Mutating a minibinder against a DUF177 domain protein

The surface covered by the binder combined a target helix, neighbouring strands and several loops, with both hydrophobic and charged side chains exposed. The target was a DUF177 domain-containing protein from the FCB group of bacteria, and the binder was a helical chain of 84 residues.

Target sequence: MELDPVRMVLDLKTLHRGVNTGSFTVPMKEVAWDIEDVLPASGKGILELTVDLEDGAVICAGILHADFTTPCARCLEPTRFQVVEEIFREFALTPGTSGEEREMVPDTGLLDLMEAVREAVILSVPVKPLCSSDCPGIDYI

Starting binder sequence: DRRVEELERRFYEIKAQEEAGKRNPEPFLEEVYELGEELADEMRALIRELRGRREVRRLQRFLTDLLPFLMELHKRIVAVRRAQ

A model of the two together, with the target as the first chain:
Amino acid sequence: MELDPVRMVLDLKTLHRGVNTGSFTVPMKEVAWDIEDVLPASGKGILELTVDLEDGAVICAGILHADFTTPCARCLEPTRFQVVEEIFREFALTPGTSGEEREMVPDTGLLDLMEAVREAVILSVPVKPLCSSDCPGIDYI
Amino acid sequence: DRRVEELERRFYEIKAQEEAGKRNPEPFLEEVYELGEELADEMRALIRELRGRREVRRLQRFLTDLLPFLMELHKRIVAVRRAQ
């Protein structure tokens, strides 16, 4: 199983039927982020990925491990937070009959996991990050 | 899912309250911030419950907009308190 970490793309051709597993180093600084002020704290993350290739679907499940910074809510100094968050995506190999539409495997066979990675980060961002519980904040000069 | 639609409605209500509060004192800003924090927590919980479903992607987009908005709103609240 091979994952392109820059594009976060999984090639269906590298899967064998049944369960495929892998642990991938993700160059977090090279992955595009559109959340302002939430920045990778180190250049590397880890994606532990399990992909189950079934007759009608490809099921992707995994855990993203990464470190980020965001400005402290009181003093604006960079504050670290850890991402340890599950990802999940299902790609249909055959069209659904009725009801809800599922994401289909593209004709290229390239399964895009970028939005799953971005979702994991978004779920982990603290709403009120503090560098310490007793941060004094910014004083007037 | 009706829960997705409800959270979307609350997102737009919070944005409307913030616009109305730009001319108002700190209590309006604090109320909007508290509603936004609650909304963010509920969006995260629902995204985790429904992960992998297409409808969750709308919540992901809204959360991506809501978090920077709350961070900026908090800075405005701190600035108003220090001016008093």
């Amino acid at each position: 199983m091979e994952l392109d970490p820059v594009r976060m793309v999984l090639d269906l051709k590298t899967l064998h039927r049944g369960v495929n597993t892998g642990s991938f180093t993700v160059p977090m600084k090279e992955v595009a982020w559109d959340i302002e002020d939430v920045l990778p704290a180190s250049g590397k993350g880890i994606l532990e990925l399990t992909v189950d290739l079934e007759d009608g679907a490809v099921i992707c499940a995994g855990i993203l491990h990464a470190d980020f910074t965001t400005p402290c809510a009181r003093c604006l100094e960079p504050t670290r937070f850890q991402v340890v968050e599950e990802i999940f995506r299902e790609f249909a190999l055959t069209p659904g009959t009725s009801g809800e539409e599922r994401e289909m495997v593209p004709d290229t066979g390239l399964l895009d996991l970028m939005e799953a990675v971005r979702e994991a980060v978004i779920l982990s961002v603290p709403v009120k990050p503090l560098c310490s519980s007793d941060c004094p904040g910014i004083d007037y000069i | 899912d009706r829960r997705v639609e409800e959270l979307e409605r609350r997102f737009y209500e919070i944005k409307a309250q913030e616009e109305a509060g730009k001319r108002n004192p700190e209590p309006f800003l604090e109320e909007v911030y508290e509603l936004g924090e609650e909304l963010a927590d509920e969006m995260r919980a629902l995204i985790r419950e429904l992960r992998g479903r297409r409808e969750v992607r709308r919540l992901q987009r809204f959360l991506t907009d809501l978090l920077p908005f709350l961070m900026e709103l908090h800075k405005r609240i701190v600035a108003v308190r220090r001016a008093q």

All structures and binding effects here came from computer models, with nothing measured. Each variant was compared with the parent sequence, meaning the best design up to that point. At the start, the binder's second helix lay against target Glu119, Leu123 and Val127, the following loop met the strand around Glu86, and the third helix ran from Glu115 towards Leu76 and Ile138.

The first variant put Arg51→Met, Leu70→Tyr and Lys75→Met on the binder, and predicted affinity decreased. In the parent, loop residue Arg51 formed salt bridges with target Glu85 and Glu86, while in the third helix Leu70 grazed target Val127 and Lys75 rested on target Leu76. The variant had no reliable bound model. Losing the positive charge opposite the glutamates was a plausible cause, though the mutations were not separated.

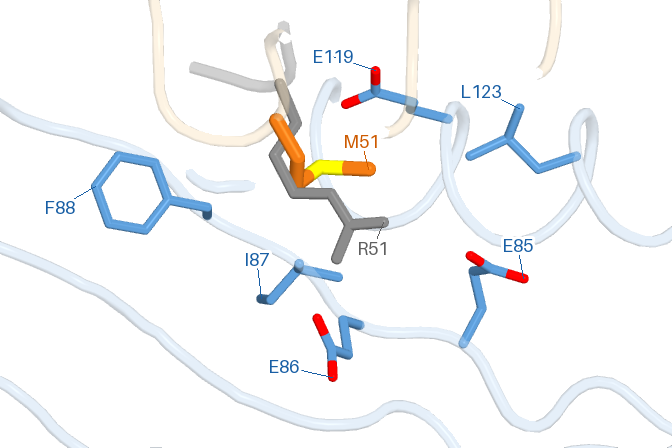
Arg51→Met near target Glu85, Glu86 and Phe88, with the variant laid onto the earlier pose, the old side chain gray, the new one orange and target residues blue. In every panel, a dashed line is a polar contact in that particular model; the text counts only contacts that most of the models share.

With Phe69→Glu, computed affinity for the target was lower than the parent's. This third-helix phenylalanine had no steady target contact, yet the variant could not be placed with confidence. The contacts offered no explanation, although a charge replacing an aromatic ring may have disturbed the binder's own packing.

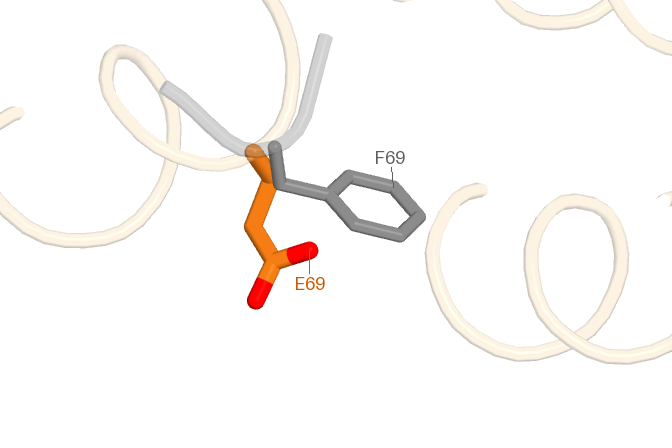
Phe69→Glu, with no target residue close enough to be drawn.

The combination of Ala40→Gly, Arg44→Ile and Met71→Arg was probably a worse binder, according to the prediction. Second-helix Arg44 had packed against target Leu123 and hydrogen-bonded to the Val125 backbone, while binder Ala40 and Met71 only brushed the target. No dependable pose emerged. Isoleucine cannot make that side-chain hydrogen bond, glycine tends to weaken helices, and the new arginine brought charge near target Val125, so any of them could have contributed.

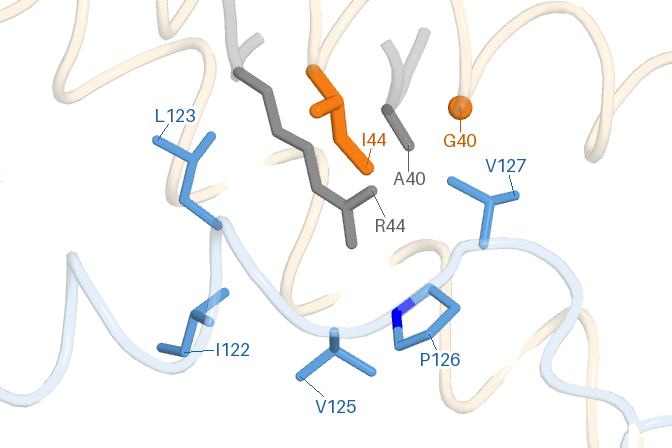
Arg44→Ile and Ala40→Gly beside target Leu123, Val125 and Val127.

Arg44→Phe with Gln60→Phe was predicted to leave the binder about as able to bind the target. Phe44 gave up the backbone hydrogen bond and lay against target Ile122, Leu123 and Val127. In the third helix, Phe60 exchanged hydrogen bonds to target Glu115 for packing across Glu119, Ile122 and Leu123. Hydrophobic contact apparently made up for the lost polar bonds, without a net gain, and the parent was kept.

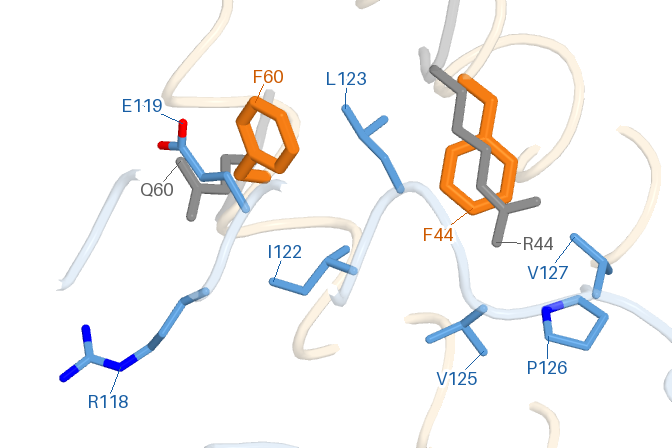
Arg44→Phe and Gln60→Phe near target Glu119, Ile122, Leu123 and Val127.

The binder with Arg51→Lys and Gly52→Ala was predicted to underperform the parent sequence. Its position on the target became uncertain, even though lysine preserved the charge that had faced target Glu85 and Glu86. Arginine's broad guanidinium group may have suited these acids better, or the loop may have needed the flexibility of Gly52, which had only skimmed target Phe88 and Arg89.

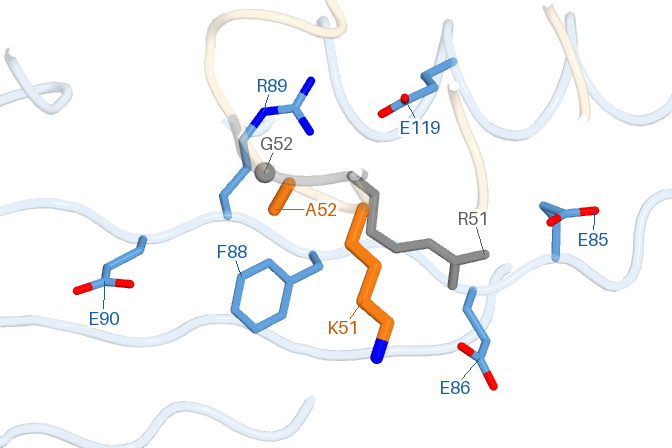
Arg51→Lys and Gly52→Ala near target Glu85, Glu86, Phe88 and Arg89, with the variant laid onto the earlier pose.

With Ala79→Arg on the binder, predicted affinity roughly matched the parent's. Neither side chain at this third-helix position held a steady target contact. Binder Tyr33 gained a hydrogen bond to the target Val127 backbone and binder Leu67 reached target Ile35, but this brought no clear benefit, and the mutation was dropped.

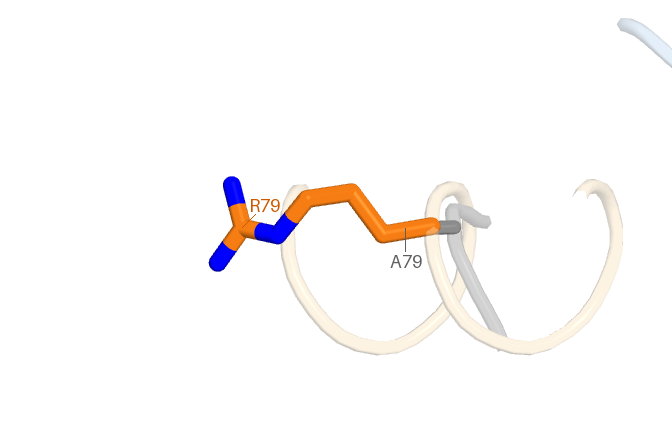
Ala79→Arg, with the old binder laid onto the new pose and no target residue close enough to be drawn.

For Pro68→Val, computed target affinity was higher than the parent's. The proline, in the middle of the third helix, had made no lasting contact, whereas valine packed against target Ile35. Binder Leu67 and Met71 also settled on Ile35, and binder Thr64 met target Asp34. Valine supplies a hydrophobic surface and restores the backbone NH that proline lacks, so it probably helped a more regular helix lie along this target loop. This variant became the parent sequence.

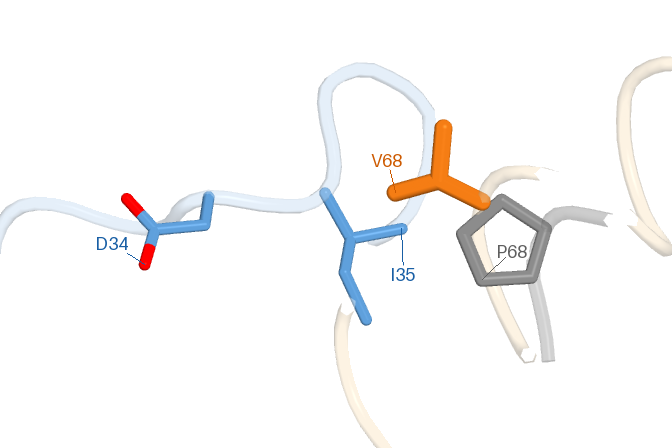
Pro68→Val beside target Asp34 and Ile35.

Met71→Phe was probably a neutral change in predicted binding. The ring kept the methionine's contacts with target Ile35 and Val38 and added Val125. The site evidently had room for a larger hydrophobic group without rewarding it, and Met71 stayed.

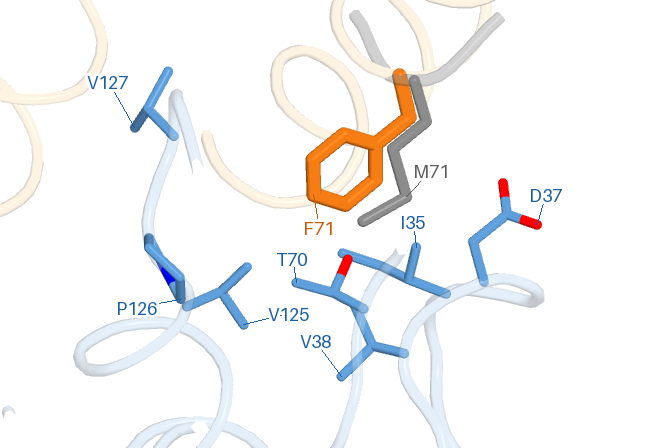
Met71→Phe among target Ile35, Val38 and Val125.

The variant with Asp41→Ser and Arg48→Phe was expected to be less able to bind the target. In the second helix, Arg48 had formed a salt bridge with target Glu85, packed on Leu123 and hydrogen-bonded to its backbone. Phe48 kept no steady contact, and neither did Ser41, although Asp41 had only grazed target Val127. Losing the arginine seemed the likelier cause, since phenylalanine can neither pair with an acid nor donate that bond.

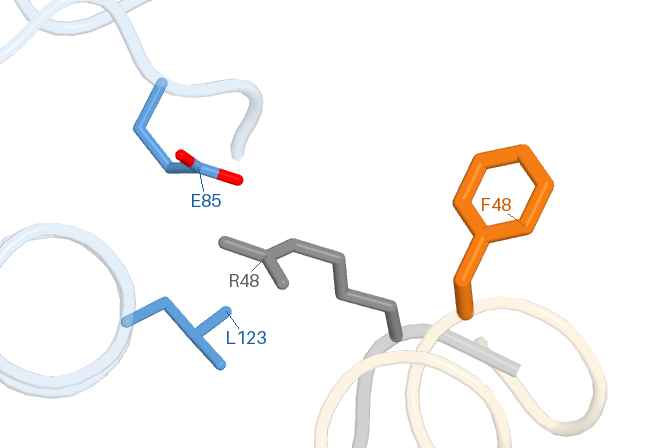
Arg48→Phe near target Glu85 and Leu123.

The binder with Arg44→Phe, Arg51→Asp and Val56→Tyr was predicted to underperform the parent by a large margin. No trustworthy pose remained. Arg44 had bonded to the backbone of target Ile122 and Val125, Arg51 had paired with target Glu86, and Val56 had lightly touched target Glu119. Because Phe44 had been tolerated earlier, alongside Phe60, suspicion fell more on the aspartate facing an acidic strand, though the bulky tyrosine could also have interfered.

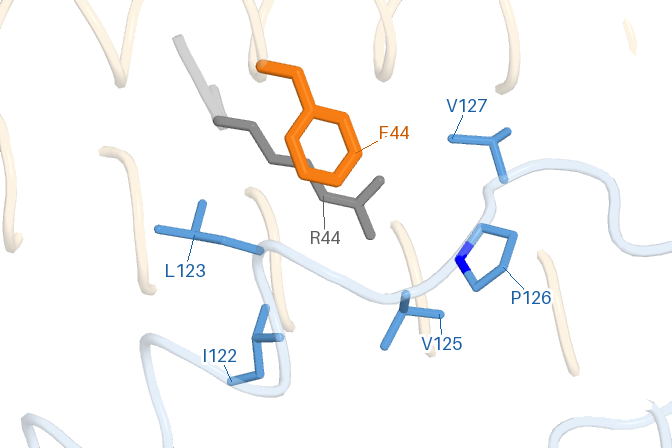
Arg44→Phe beside target Ile122, Leu123 and Val125.

With Met71→Ile and Val78→Leu on the binder, predicted affinity increased over the parent's. Position 71 shifted from target Ile35 and Val38 to Asp37 and Pro71, while Leu78, further along the third helix, kept the valine's partners, target Leu76 and Ile138. Binder Glu30 also gained a salt bridge with target Lys128. The branched isoleucine and longer leucine may have fitted these loops more closely, but their contributions could not be separated. Both were carried forward.

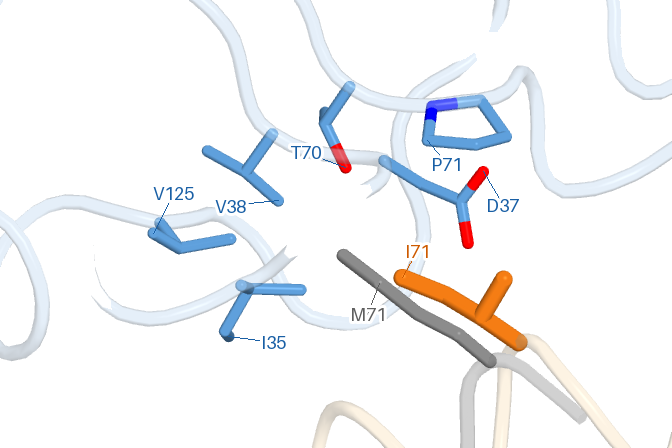
Met71→Ile among target Ile35, Asp37, Val38 and Pro71.

For Asp65→Arg, modelled target affinity was lower than that of the new parent. Neither residue at this third-helix position touched the target steadily, and the only contact change was binder Lys75 settling on target Leu76. The contacts did not explain the cost of reversing this charge.

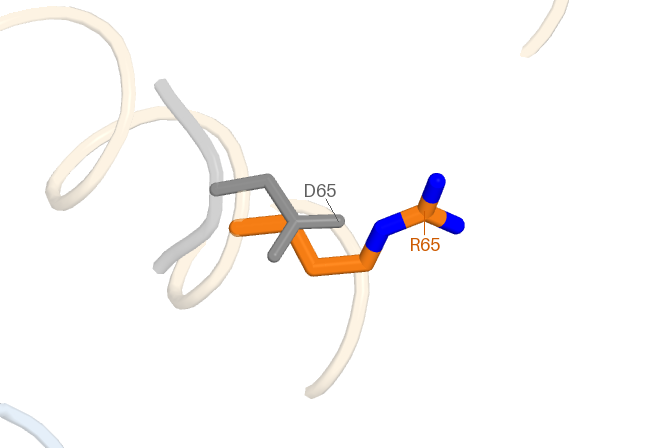
Asp65→Arg, with no target residue close enough to be drawn.

Together, Arg2→Pro, Val32→Ile and His74→Met were predicted to make a much better binder. Positions 2 and 32, in the first and second helices, had no steady target contact before or after. In the third helix, Met74 lost the histidine's hydrogen bond to the target Ala73 backbone, kept its packing on Ala73, Arg74 and Leu76, and reached Ile138. Binder Tyr33 now bonded to the Ala73 backbone instead. A flexible, nonpolar side chain plausibly suited this patch, although the other mutations may have helped indirectly. All three entered the parent sequence.

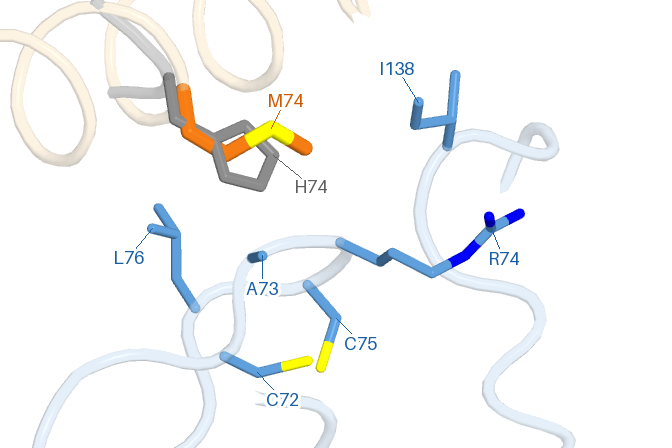
His74→Met against target Ala73, Arg74, Leu76 and Ile138.

Leu35→Gly with Asp65→Arg was predicted to leave the binder less able to bind the target. Neither position made a steady contact, but the pose shifted: binder Leu63 left target Ile122 and Leu123, and binder Tyr33 lost its bond to target Ala73. Glycine may have loosened the second helix, though Arg65 had already been unfavorable alone.

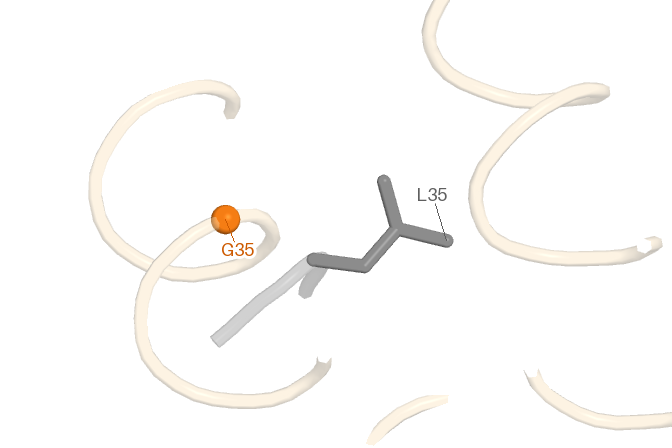
Leu35→Gly, with no target residue close enough to be drawn.

The binder with Arg23→Gly also underperformed the parent in the prediction. This loop position had no stable target contact in either form. Elsewhere, binder Leu63 lost target Leu123 and binder Leu67 gained target Ile122, small changes that did not clearly account for the result.

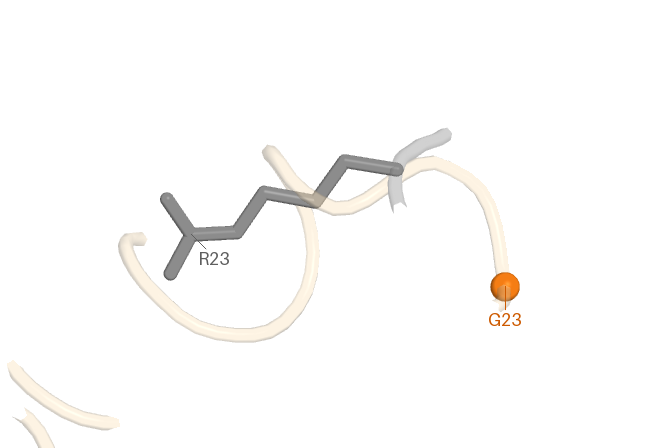
Arg23→Gly, with the old binder laid onto the new pose and no target residue close enough to be drawn.

With Glu18→Val and Glu34→Ala on the binder, computed affinity approximately matched the parent's. These positions, in the first and second helices, formed no steady target contacts, and the interface was unchanged. Neither mutation was kept.

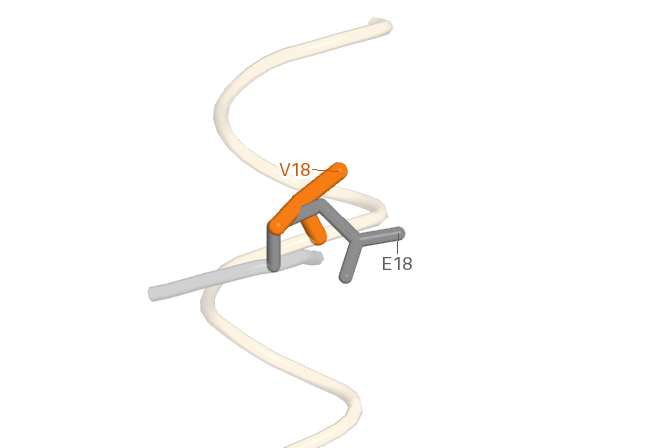
Glu18→Val, with no target residue close enough to be drawn.

For Glu18→Ala with Met74→His, predicted target affinity was lower than the parent's. Position 18 again made no contact. His74 regained its bond to the target Ala73 backbone but lost the packing on Arg74, Leu76 and Ile138, and binder Tyr33 left Ala73. Since position 18 had tolerated valine, this supported the inference that methionine drove much of the earlier gain, without isolating it.

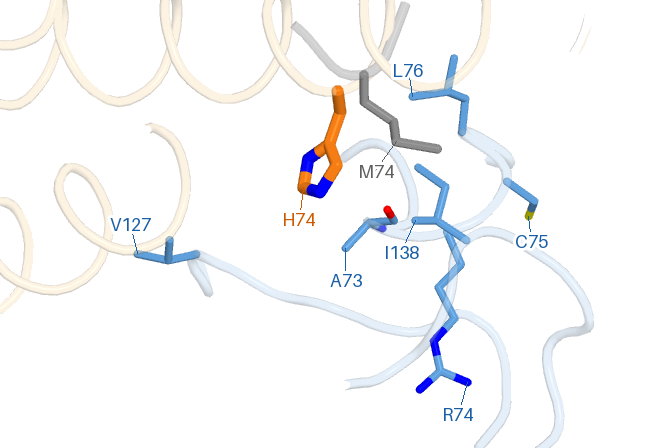
Met74→His near target Ala73, Arg74, Leu76 and Ile138.

Glu34→Ala alone was probably a neutral change in modelled binding. Neither side chain engaged the target and no other contact changed, suggesting that this binder glutamate was dispensable. The parent was retained.

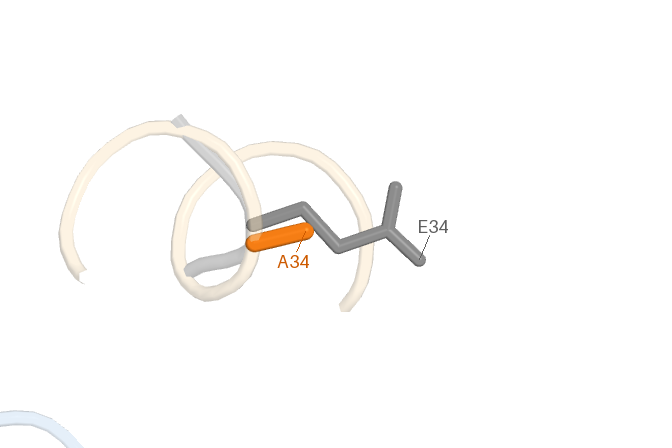
Glu34→Ala, with no target residue close enough to be drawn.

The variant with Glu37→Phe, Gly52→Arg and Ile71→Leu was expected to be less able to bind the target. Second-helix Phe37 added target Lys128 to the existing Val127 contact, and Arg52 packed on target Phe88. Leu71 kept target Pro71 but lost Asp37. Meanwhile binder Tyr33 left target Ala73, and binder Glu34 replaced Glu30 in the salt bridge with target Lys128. The new packing apparently failed to repay these disturbances, and no single mutation could be blamed.

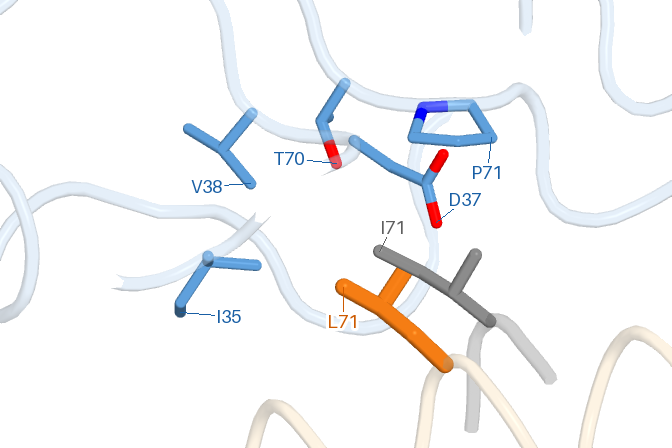
Ile71→Leu near target Asp37 and Pro71.

The best design overall carried Arg2→Pro, Val32→Ile, Pro68→Val, Met71→Ile, His74→Met and Val78→Leu. It was predicted to bind far better than the starting design, with a confidently modelled interface.

Final binder sequence: DPRVEELERRFYEIKAQEEAGKRNPEPFLEEIYELGEELADEMRALIRELRGRREVRRLQRFLTDLLVFLIELMKRILAVRRAQ

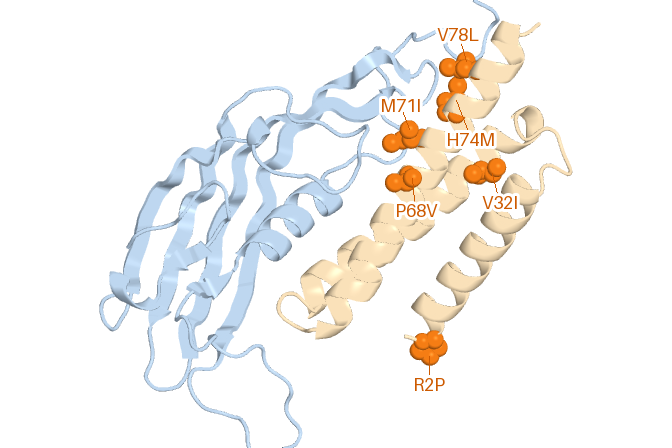
The final complex, with the target pale blue, the binder pale orange and the side chains that differ from the start as orange spheres.

For this target, the predictions favored a continuous, largely hydrophobic face on the binder's third helix. Leu63 covered target Ile122 and Leu123, Leu67 and Val68 met target Ile35, Ile71 lay on target Asp37 and Pro71, and Met74 and Leu78 covered the patch around target Leu76. Val68 was the only gain traced to a single mutation. Methionine appeared preferable to histidine at 74, while extra bulk at 71 added nothing.

Polar anchors completed the predicted interface. Binder Arg48 and Arg51 faced target Glu85 and Glu86, binder Glu30 paired with target Lys128, and binder Tyr33 and Arg44 bonded to the target backbone, although phenylalanines at 44 and 60 together were an even trade. The predictions argued against replacing Arg48, Arg51 or Gly52, especially with an acid at 51, though these were only changed alongside other mutations. They also disfavored proline at 68, the variants that introduced glycine, and Phe69→Glu and Asp65→Arg, which showed that a position without steady target contacts was not necessarily free to change.